# Fitting a nanobody to a helix and a strand edge

A binder for this site on a Barstar family protein from Erysipelothrix sp. has to deal with several kinds of chemistry at once. A helix displays greasy isoleucine, methionine and leucine side chains among charged glutamates, while the neighboring strand offers exposed backbone and leads into a polar loop. The problem is to cover the nonpolar surface without stripping water from polar groups that then find no partner.

All the effects on binding described here came from predicted structures, and none was measured in a laboratory.

Target sequence: MSKFVYVLNGKVMKSKKQTHIYLKERFDFPDYYGHNLDALFDMLTGYNDSTKLNIVLIYTDDLIINQPEYGEQLIITLMEASLANDKIQLKISPQKSKSII

Starting nanobody: QVQLQESGGGLVQTGGSLRLSCKASGRDINIWIMAWSRQAPGKQREFVASITWSSGNTYYSGSVKGRFTVSRDNAKETVYLQMNDLKPEDSAVYYCAALASDGDDEDSDYDLYWGRGTQVTVSS

Predicted starting complex, target first:
């Protein structure tokens, strides 16, 4: 089965601005991307390709340390998108995931 | 393995109330977030409500805010959805979901688990 694995590094996401610059670049979102969680949700729930997106968020301990409130909101947004779109799969790793390496 | 079992669905009249429960079971499970989703025939699945397991912070979709309340009992590993002022458009299969781990390592990954769903039907 084909797969796209998008590894998101929690160490990189140190502010709201840096988070969305990182996510836009990582997902190759178009220039109209709104750089907020509502925009992220819309992009992910609108994804409709034959290939599933496998999102693996690693170093989530660091994400939460860097952004205690926004980091949680990001994780909730990713979960909500996965609940609304069966093309979006989600795995969360406190540290570096063994399943990636 | 994490297993989720919903209960409490049924038939209720418009304006009525219903309480759903979802129990998580498995060995060495750690729950981060539990949530409710729903899907009506011919419609896309939609998020309903979620609760962060340790903090108890809750999140609701706009369509249910003010009418539904999510809560949890950490000791029973159970999430609840109290649904008040029910409307025909709330009719759907309600699914429990959990972001959880089932490894005995503190570095274990969290995956998204789904229940089988429970039917809620609101008659006019």
């Amino acid at each position: 089965m084909s797969k796209f694995v998008y590894v998101l590094n929690g160490k990189v996401m140190k502010s709201k601005k840096q988070t969305h610059i990182y996510l836009k670049e990582r997902f190759d979102f178009p220039d109209y991307y709104g750089h907020n969680l509502d925009a992220l949700f819309d992009m992910l729930t609108g994804y409709n390709d034959s290939t599933k997106l496998n999102i693996v968020l690693i170093y989530t301990d660091d994400l939460i340390i860097n952004q205690p409130e926004y980091g949680e909101q990001l994780i909730i947004t990713l979960m909500e998108a996965s609940l609304a779109n069966d093309k979006i799969q989600l795995k969360i790793s406190p540290q570096k995931s063994k399943s990636i390496i | 393995q994490v297993q989720l079992q919903e209960s409490g669905g049924g038939l209720v009249q418009t304006g009525g109330s219903l309480r759903l429960s979802c129990k998580a079971s498995g060995r060495d499970i750690n729950i981060w977030i539990m949530a409710w989703s729903r899907q009506a025939p011919g419609k896309q699945r939609e998020f309903v409500a979620s609760i962060t397991w340790s903090s108890g912070n809750t999140y609701y979709s706009g369509s249910v805010k003010g009418r539904f309340t999510v809560s949890r009992d950490n000791a029973k590993e159970t999430v609840y959805l109290q649904m008040n002022d029910l409307k025909p458009e709330d009719s759907a299969v309600y699914y429990c979901a959990a972001l959880a781990s089932d490894g005995d390592d503190e570095d274990s990954d969290y995956d998204l688990y789904w229940g089988r769903g429970t039917q809620v039907t609101v008659s006019s």

Residues are numbered sequentially along each chain, not by an antibody convention. At the start, the binder's Trp32 and Ile33 (CDR1), Tyr59 (CDR2), and Leu99 and Leu112 (CDR3) covered the target helix from Ile75 to Leu83, with framework residues gathered near its end. Binder Tyr110 paired its backbone with that of target Ile92 in the strand. Each trial modified the best design so far, called the parent.

## Trial 1: D109E

Predicted affinity was essentially unchanged by D109E in CDR3, so the parent stayed. The aspartate had rested against target Lys91 and hydrogen-bonded to Ser93. The longer glutamate reached into the target's loop instead, bonding to Ser97, Ser99 and the Lys98 backbone. The exchange of polar partners appeared to be roughly even.

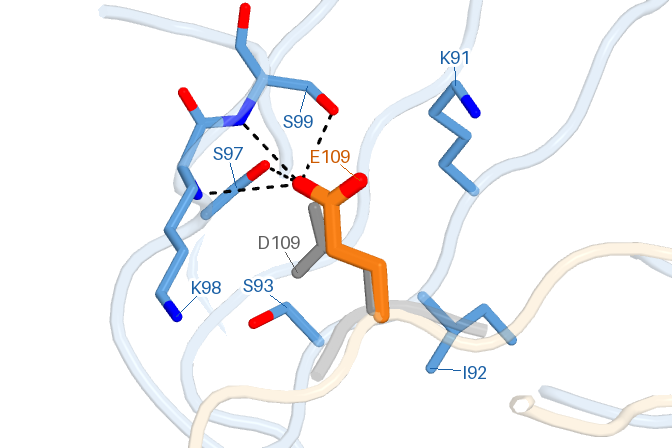
D109E, with the old side chain in gray, the new one in orange, and target residues including Lys91, Ser93, Ser97 and Ser99 in blue. Here and below, any dashes link polar atoms that lie close in one sampled model; the description keeps to bonds found in a majority of the models.

## Trial 2: S55K and D107E

Together, S55K in CDR2 and D107E in CDR3 were predicted to boost binding, and both were carried forward. Binder position 55 had no consistent target contact before or after, whereas Glu107 settled against target Gln95, which the shorter aspartate had only grazed. Elsewhere, binder Ile33 gained contact with target Ile76, and binder Tyr59 lost its hydrogen bond to target Glu72. The added reach may have helped, but neither substitution was tested alone.

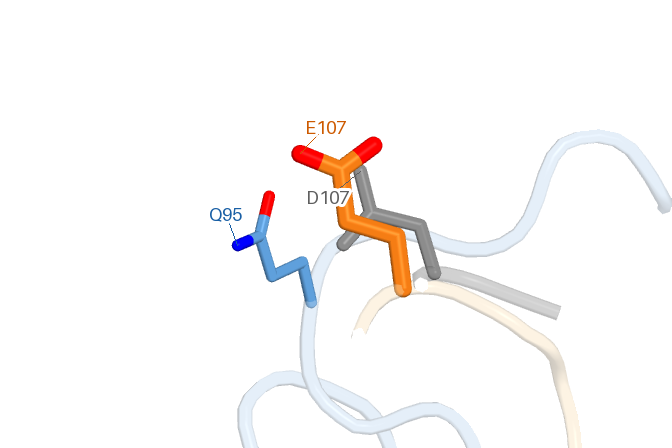
D107E beside target Gln95.

## Trial 3: Y59R, D109E and Y110E

The combination of Y59R, D109E and Y110E was predicted to be severely damaging and was discarded. Binder Arg59 and Glu109 formed salt bridges with target Glu80 and Lys91, respectively, although binder Asp111 lost its own bridge to that lysine. Glu110 preserved the backbone bond to target Ile92 but gave up the tyrosine's packing against Ile92 and Pro94. The new charge pairs perhaps could not make up for removing the aromatic rings.

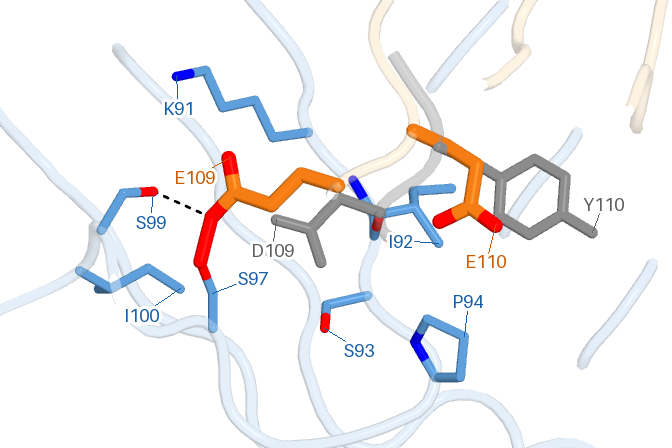
D109E and Y110E with target Lys91, Ile92, Pro94 and Ser97.

## Trial 4: A35S, N57D and A98T

With A35S, N57D and A98T, predicted affinity fell, and the parent was retained. Binder Ser35 made closer contact with target Met79, while Thr98 stayed at its fringe. In CDR2, Asp57 placed a negative charge near target Glu72, a plausible source of repulsion. The binder's framework Arg45 also lost its hydrogen bonds to the backbone of target Ser82 and Leu83, so the cost may have had several sources.

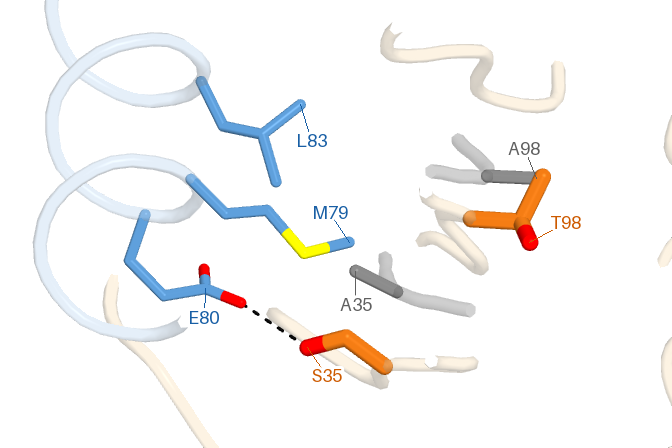
A35S and A98T near target Met79, Glu80 and Leu83.

## Trial 5: Y59L

On its own, Y59L was computed to be strongly unfavorable and was dropped. The CDR2 tyrosine had lain against target Ile76, whereas leucine contacted Glu80, a helical turn away. Hydrophobic character alone seemed insufficient here, suggesting that the tyrosine's flat shape or hydroxyl mattered.

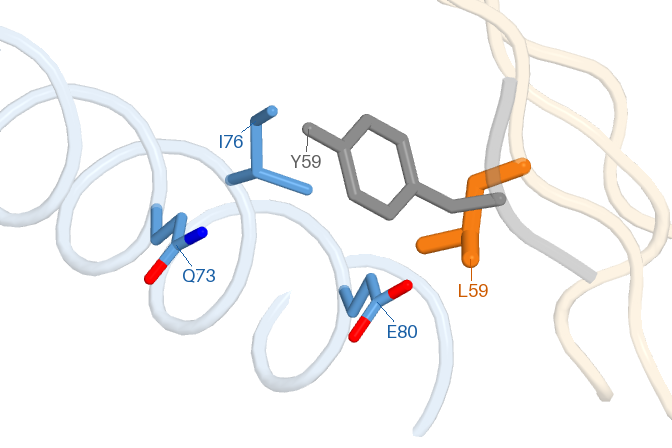
Y59L with target Gln73, Ile76 and Glu80.

## Trial 6: L112I

The CDR3 substitution L112I was predicted to be advantageous and became part of the parent. Both side chains touched target Met79, but isoleucine exchanged the helix's Leu83 for Leu90 in the target strand. Since these isomers differ only in where they branch, the gain probably reflected a better fit between helix and strand.

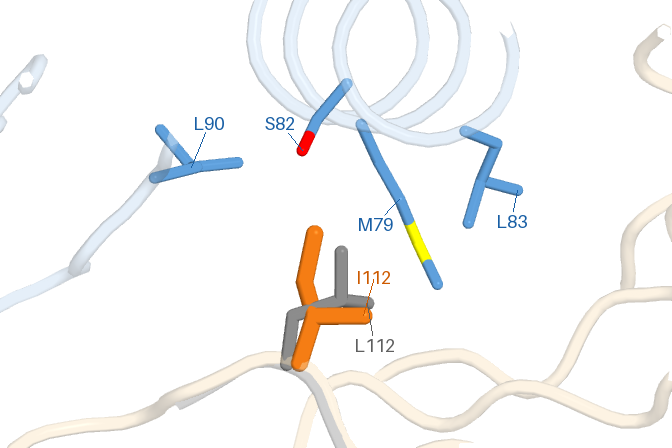
L112I among target Met79, Ser82, Leu83 and Leu90.

## Trial 7: S50M and L99D

Pairing S50M with L99D was predicted to diminish binding sharply, and neither was kept. The complex could not be modelled reliably, leaving the new contacts unknown. In the parent, binder Ser50 only brushed target Ile76, while binder Leu99 nestled against target Met79 and Ile92. Burying a carboxylate among those nonpolar groups would likely be costly, though the larger methionine at position 50 may also have interfered.

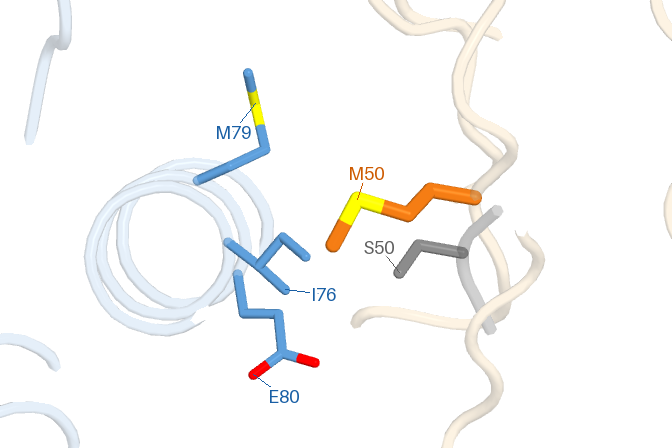
S50M with target Ile76, Met79 and Glu80.

## Trial 8: T52H

T52H in CDR2 was predicted to be tolerated, with no clear gain, so the parent kept its threonine. That residue had leaned on target Glu72 and Ile76. Histidine replaced the packing with a hydrogen bond to Glu72, and binder Trp32 also engaged that glutamate. The gains and losses apparently balanced.

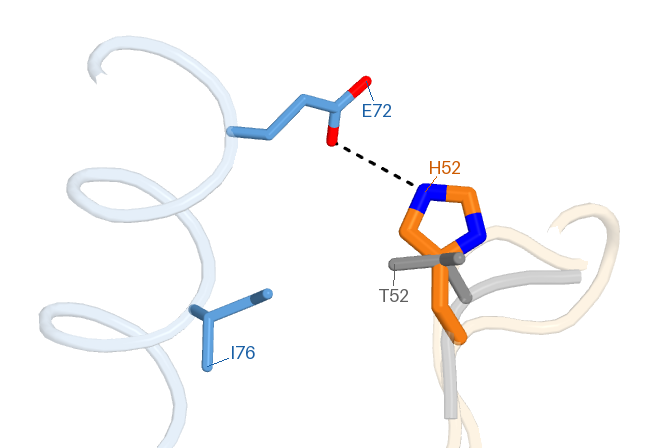
T52H beside target Glu72 and Ile76.

## Trial 9: W32R, E107N and D111P

Predicted affinity rose with W32R, E107N and D111P, and this design became the parent. Binder Trp32 had covered target Ile64, Ile75 and Ile92. Arginine, with its nonpolar stem and polar tip, stayed against Ile92 and hydrogen-bonded to target Thr60.

In CDR3, Asn107 and Pro111 made only glancing contacts, and the salt bridge from position 111 to target Lys91 disappeared. Binder Ile112 also lost contact with target Met79, while binder Asp109 gained packing against target Ser97. Proline may have helped by restricting the loop's shape, but the benefit could be assigned only to the set.

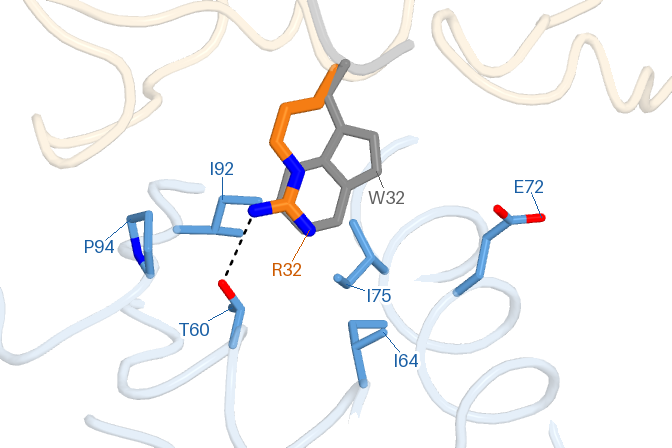
W32R with target Thr60, Ile64, Ile75 and Ile92.

## Trial 10: A98Y

A98Y, at the base of CDR3, was expected to hurt binding and was left out. Alanine had scarcely reached target Met79, and the much larger tyrosine added no real contact. The interface contacts did not explain the decline.

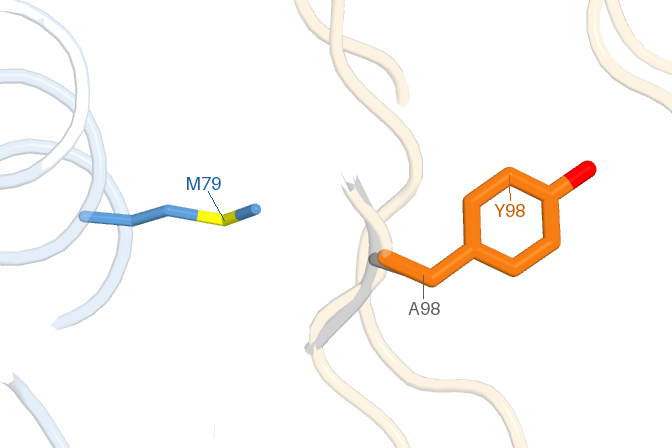
A98Y near target Met79.

## Trial 11: A98F and L99Y

Introducing A98F and L99Y made predicted affinity fall steeply, so the parent stood. No dependable binding arrangement emerged for this variant. Adjacent aromatic rings might have crowded the place where binder Leu99 had met target Met79 and Ile92, but that inference rested only on the parent's structure.

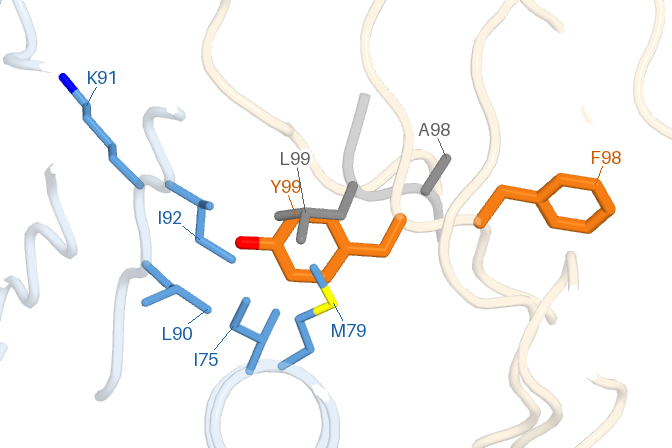
A98F and L99Y with target Ile75, Met79, Leu90 and Ile92.

## Trial 12: D109L, Y110I and I112N

The CDR3 substitutions D109L, Y110I and I112N were computed to be unfavorable and were not adopted. In the parent, Asp109 formed a salt bridge with target Lys91 and hydrogen bonds to Ser93, Ser97 and the Lys98 backbone. Leucine lay in the same area but could supply none of those bonds. Binder Ile110 preserved the tyrosine's contacts, while Asn112 loosened the contact with target Leu90. The likely trouble was mismatched polarity at positions 109 and 112.

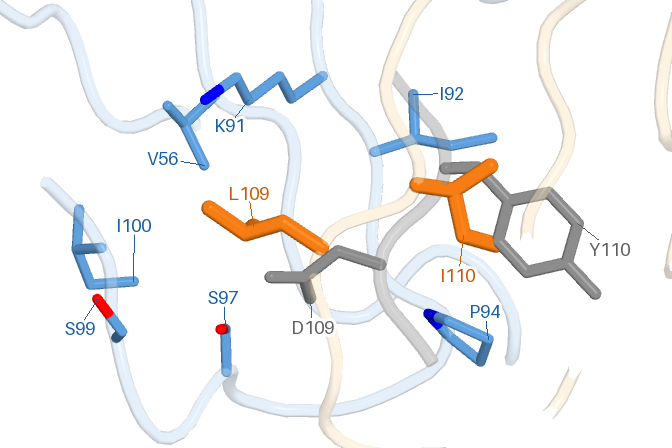
D109L and Y110I with target Lys91, Ile92, Pro94, Ser97 and Ser99.

## Trial 13: N57R and D109Q

N57R with D109Q was predicted to diminish binding, leaving the parent in place. Binder Arg57 turned a hydrogen bond with target Glu72 into a salt bridge. Meanwhile, neutral Gln109 still bonded to target Ser97 but lost the bridge to Lys91 and the bond to Ser93. Since glutamate had been tolerated there in an earlier parent, losing the negative charge was a plausible cause, although a cost from the arginine could not be excluded.

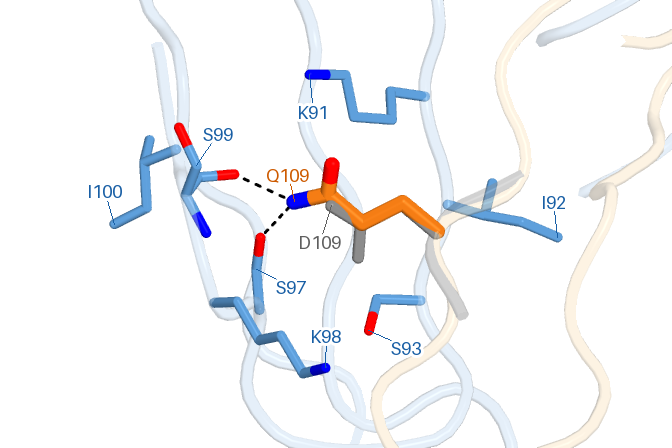
D109Q with target Lys91, Ser93, Ser97, Lys98 and Ser99.

## Trial 14: Y59W

Predicted affinity fell with Y59W, and tyrosine was retained. Both rings rested on target Ile76, so the contacts offered no clear explanation. The penalty was milder than leucine's in an earlier parent, consistent with a position that preferred an aromatic ring, and tyrosine's in particular.

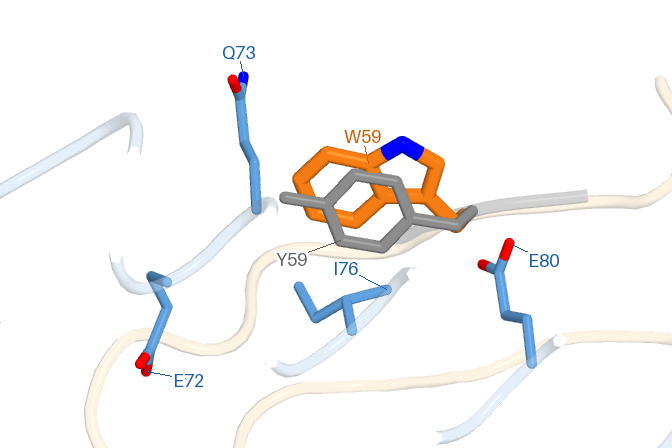
Y59W with target Glu72, Gln73, Ile76 and Glu80.

## Trial 15: Y59L, L99I and I112V

Combined, Y59L, L99I and I112V were predicted to be highly damaging, and all were discarded. Each new side chain kept its predecessor's target partners: Ile76 for position 59, Met79 and Ile92 for 99, and Leu90 for 112. However, the binder's framework Ser37 and Arg45 lost their hydrogen bonds to the backbone at the end of the target helix, hinting at a shift in how the nanobody sat. Y59L had been very unfavorable alone, so the other substitutions could not be judged separately.

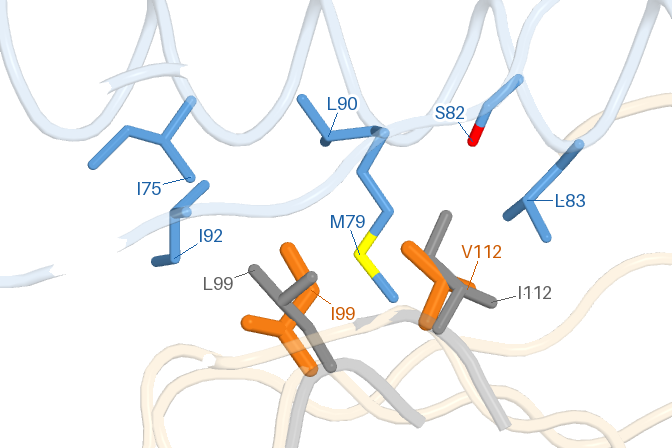
L99I and I112V with target Met79, Leu83, Leu90 and Ile92.

## Trial 16: R32W, K55R and S108G

The set R32W, K55R and S108G was expected to hurt and was not carried forward. The restored tryptophan contacted target Thr60, Ile75 and Ile92 but lacked arginine's hydrogen bond to Thr60. Binder positions 55 and 108 remained peripheral. This agreed with trial 9 in pointing toward arginine at 32, though a more flexible CDR3 with Gly108 could also have contributed.

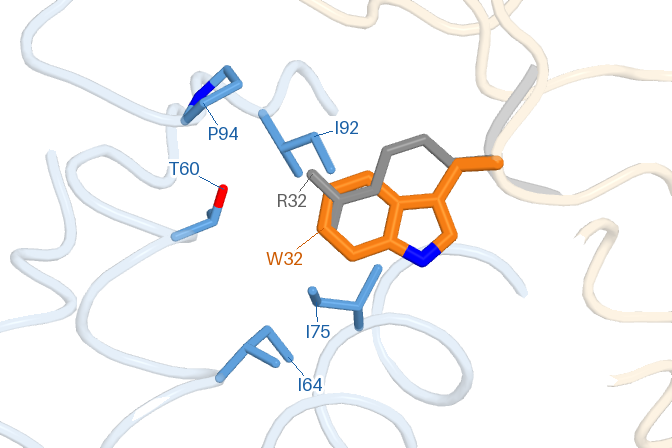
R32W with target Thr60, Ile64, Ile75 and Ile92.

## Trial 17: I33M

In CDR1, I33M was computed to be unfavorable, so isoleucine stayed. Either side chain touched target Ile76 and Met79, and no lost contact accounted for the result. Methionine's greater flexibility may have made the same packing more costly to hold in place.

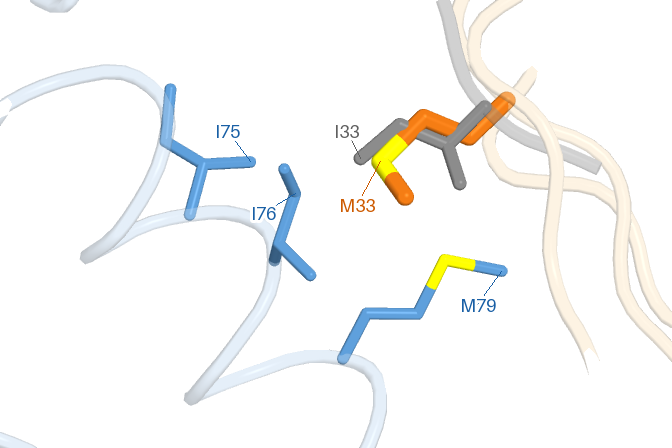
I33M beside target Ile75, Ile76 and Met79.

## Trial 18: K55H and Y110S

Making K55H and Y110S together was predicted to diminish binding, and the parent was kept. Binder position 55 remained at the margin near target Glu72. Ser110 held the backbone hydrogen bond to target Ile92 but, like glutamate earlier, lost the packing against Ile92 and Pro94. This suggested that the backbone pairing worked best with a substantial nonpolar side chain alongside it.

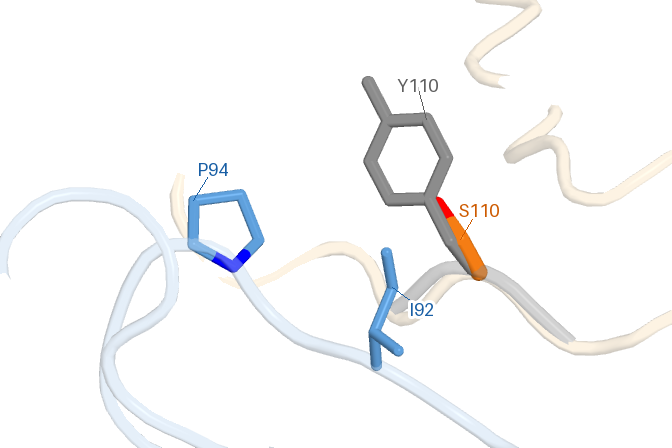
Y110S with target Ile92 and Pro94.

## Trial 19: A35S and T52Q

A35S with T52Q was expected to hurt binding greatly, and both were dropped. Binder Ser35 hardly engaged the target, while Gln52 hydrogen-bonded to target Glu72 and left Ile76. Histidine had made a similar trade without penalty, so that alone was an unlikely explanation. More telling, perhaps, was that the binder's framework Ser37 and Phe47 both lost their hold on target Leu83.

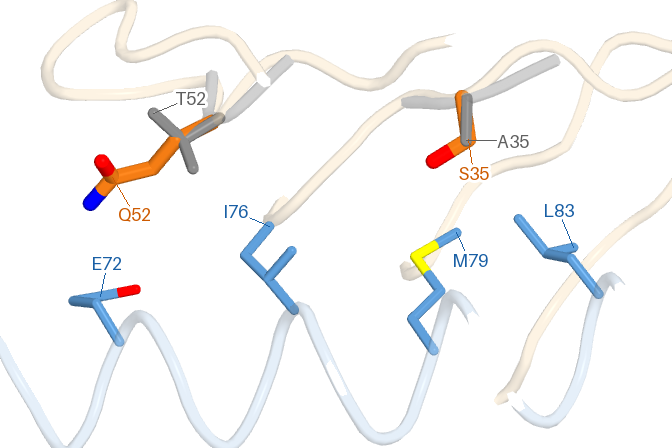
T52Q and A35S with target Glu72, Ile76, Met79 and Leu83.

## The resulting design

The best design overall was the one from trial 9, carrying W32R, S55K, D107N (by way of glutamate), D111P and L112I. Its binding was computed to be far more favorable than that of the starting nanobody, and its interface was predicted with confidence.

Final sequence: QVQLQESGGGLVQTGGSLRLSCKASGRDINIRIMAWSRQAPGKQREFVASITWSKGNTYYSGSVKGRFTVSRDNAKETVYLQMNDLKPEDSAVYYCAALASDGDDENSDYPIYWGRGTQVTVSS

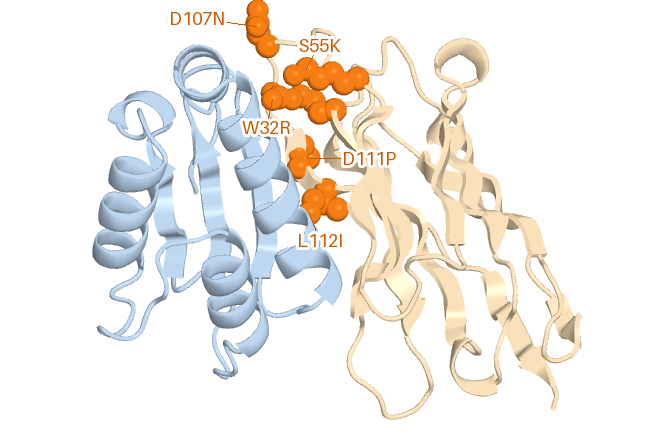
The final complex, with the target in pale blue, the binder in pale orange, and side chains that differ from the start as orange spheres.

## What this target wants from a binder

The predictions favored a closely fitted nonpolar center. Binder Ile33, Tyr59, Leu99 and Ile112 covered target Ile76, Met79, Leu90 and Ile92. Single substitutions supported tyrosine over leucine or tryptophan at 59, isoleucine over methionine at 33, and isoleucine over leucine at 112.

Along the target strand and loop, they favored an acidic side chain at binder position 109, facing Lys91 and the nearby serines, and a bulky, largely nonpolar one at 110 over target Ile92 and Pro94. Binder Arg32 and Pro111 belonged to the preferred design too, although the evidence for all these choices came mostly from combined substitutions.

At the end of the helix, the binder's framework Ser37, Arg45, Phe47 and Trp114 gathered around target Leu83, and several unfavorable variants lost hydrogen bonds there. The predictions argued for preserving that arrangement and avoiding aromatic bulk at binder position 98. More tentatively, they disfavored serine at 35, a charged or aromatic residue at 99, and an acid at 57 next to target Glu72.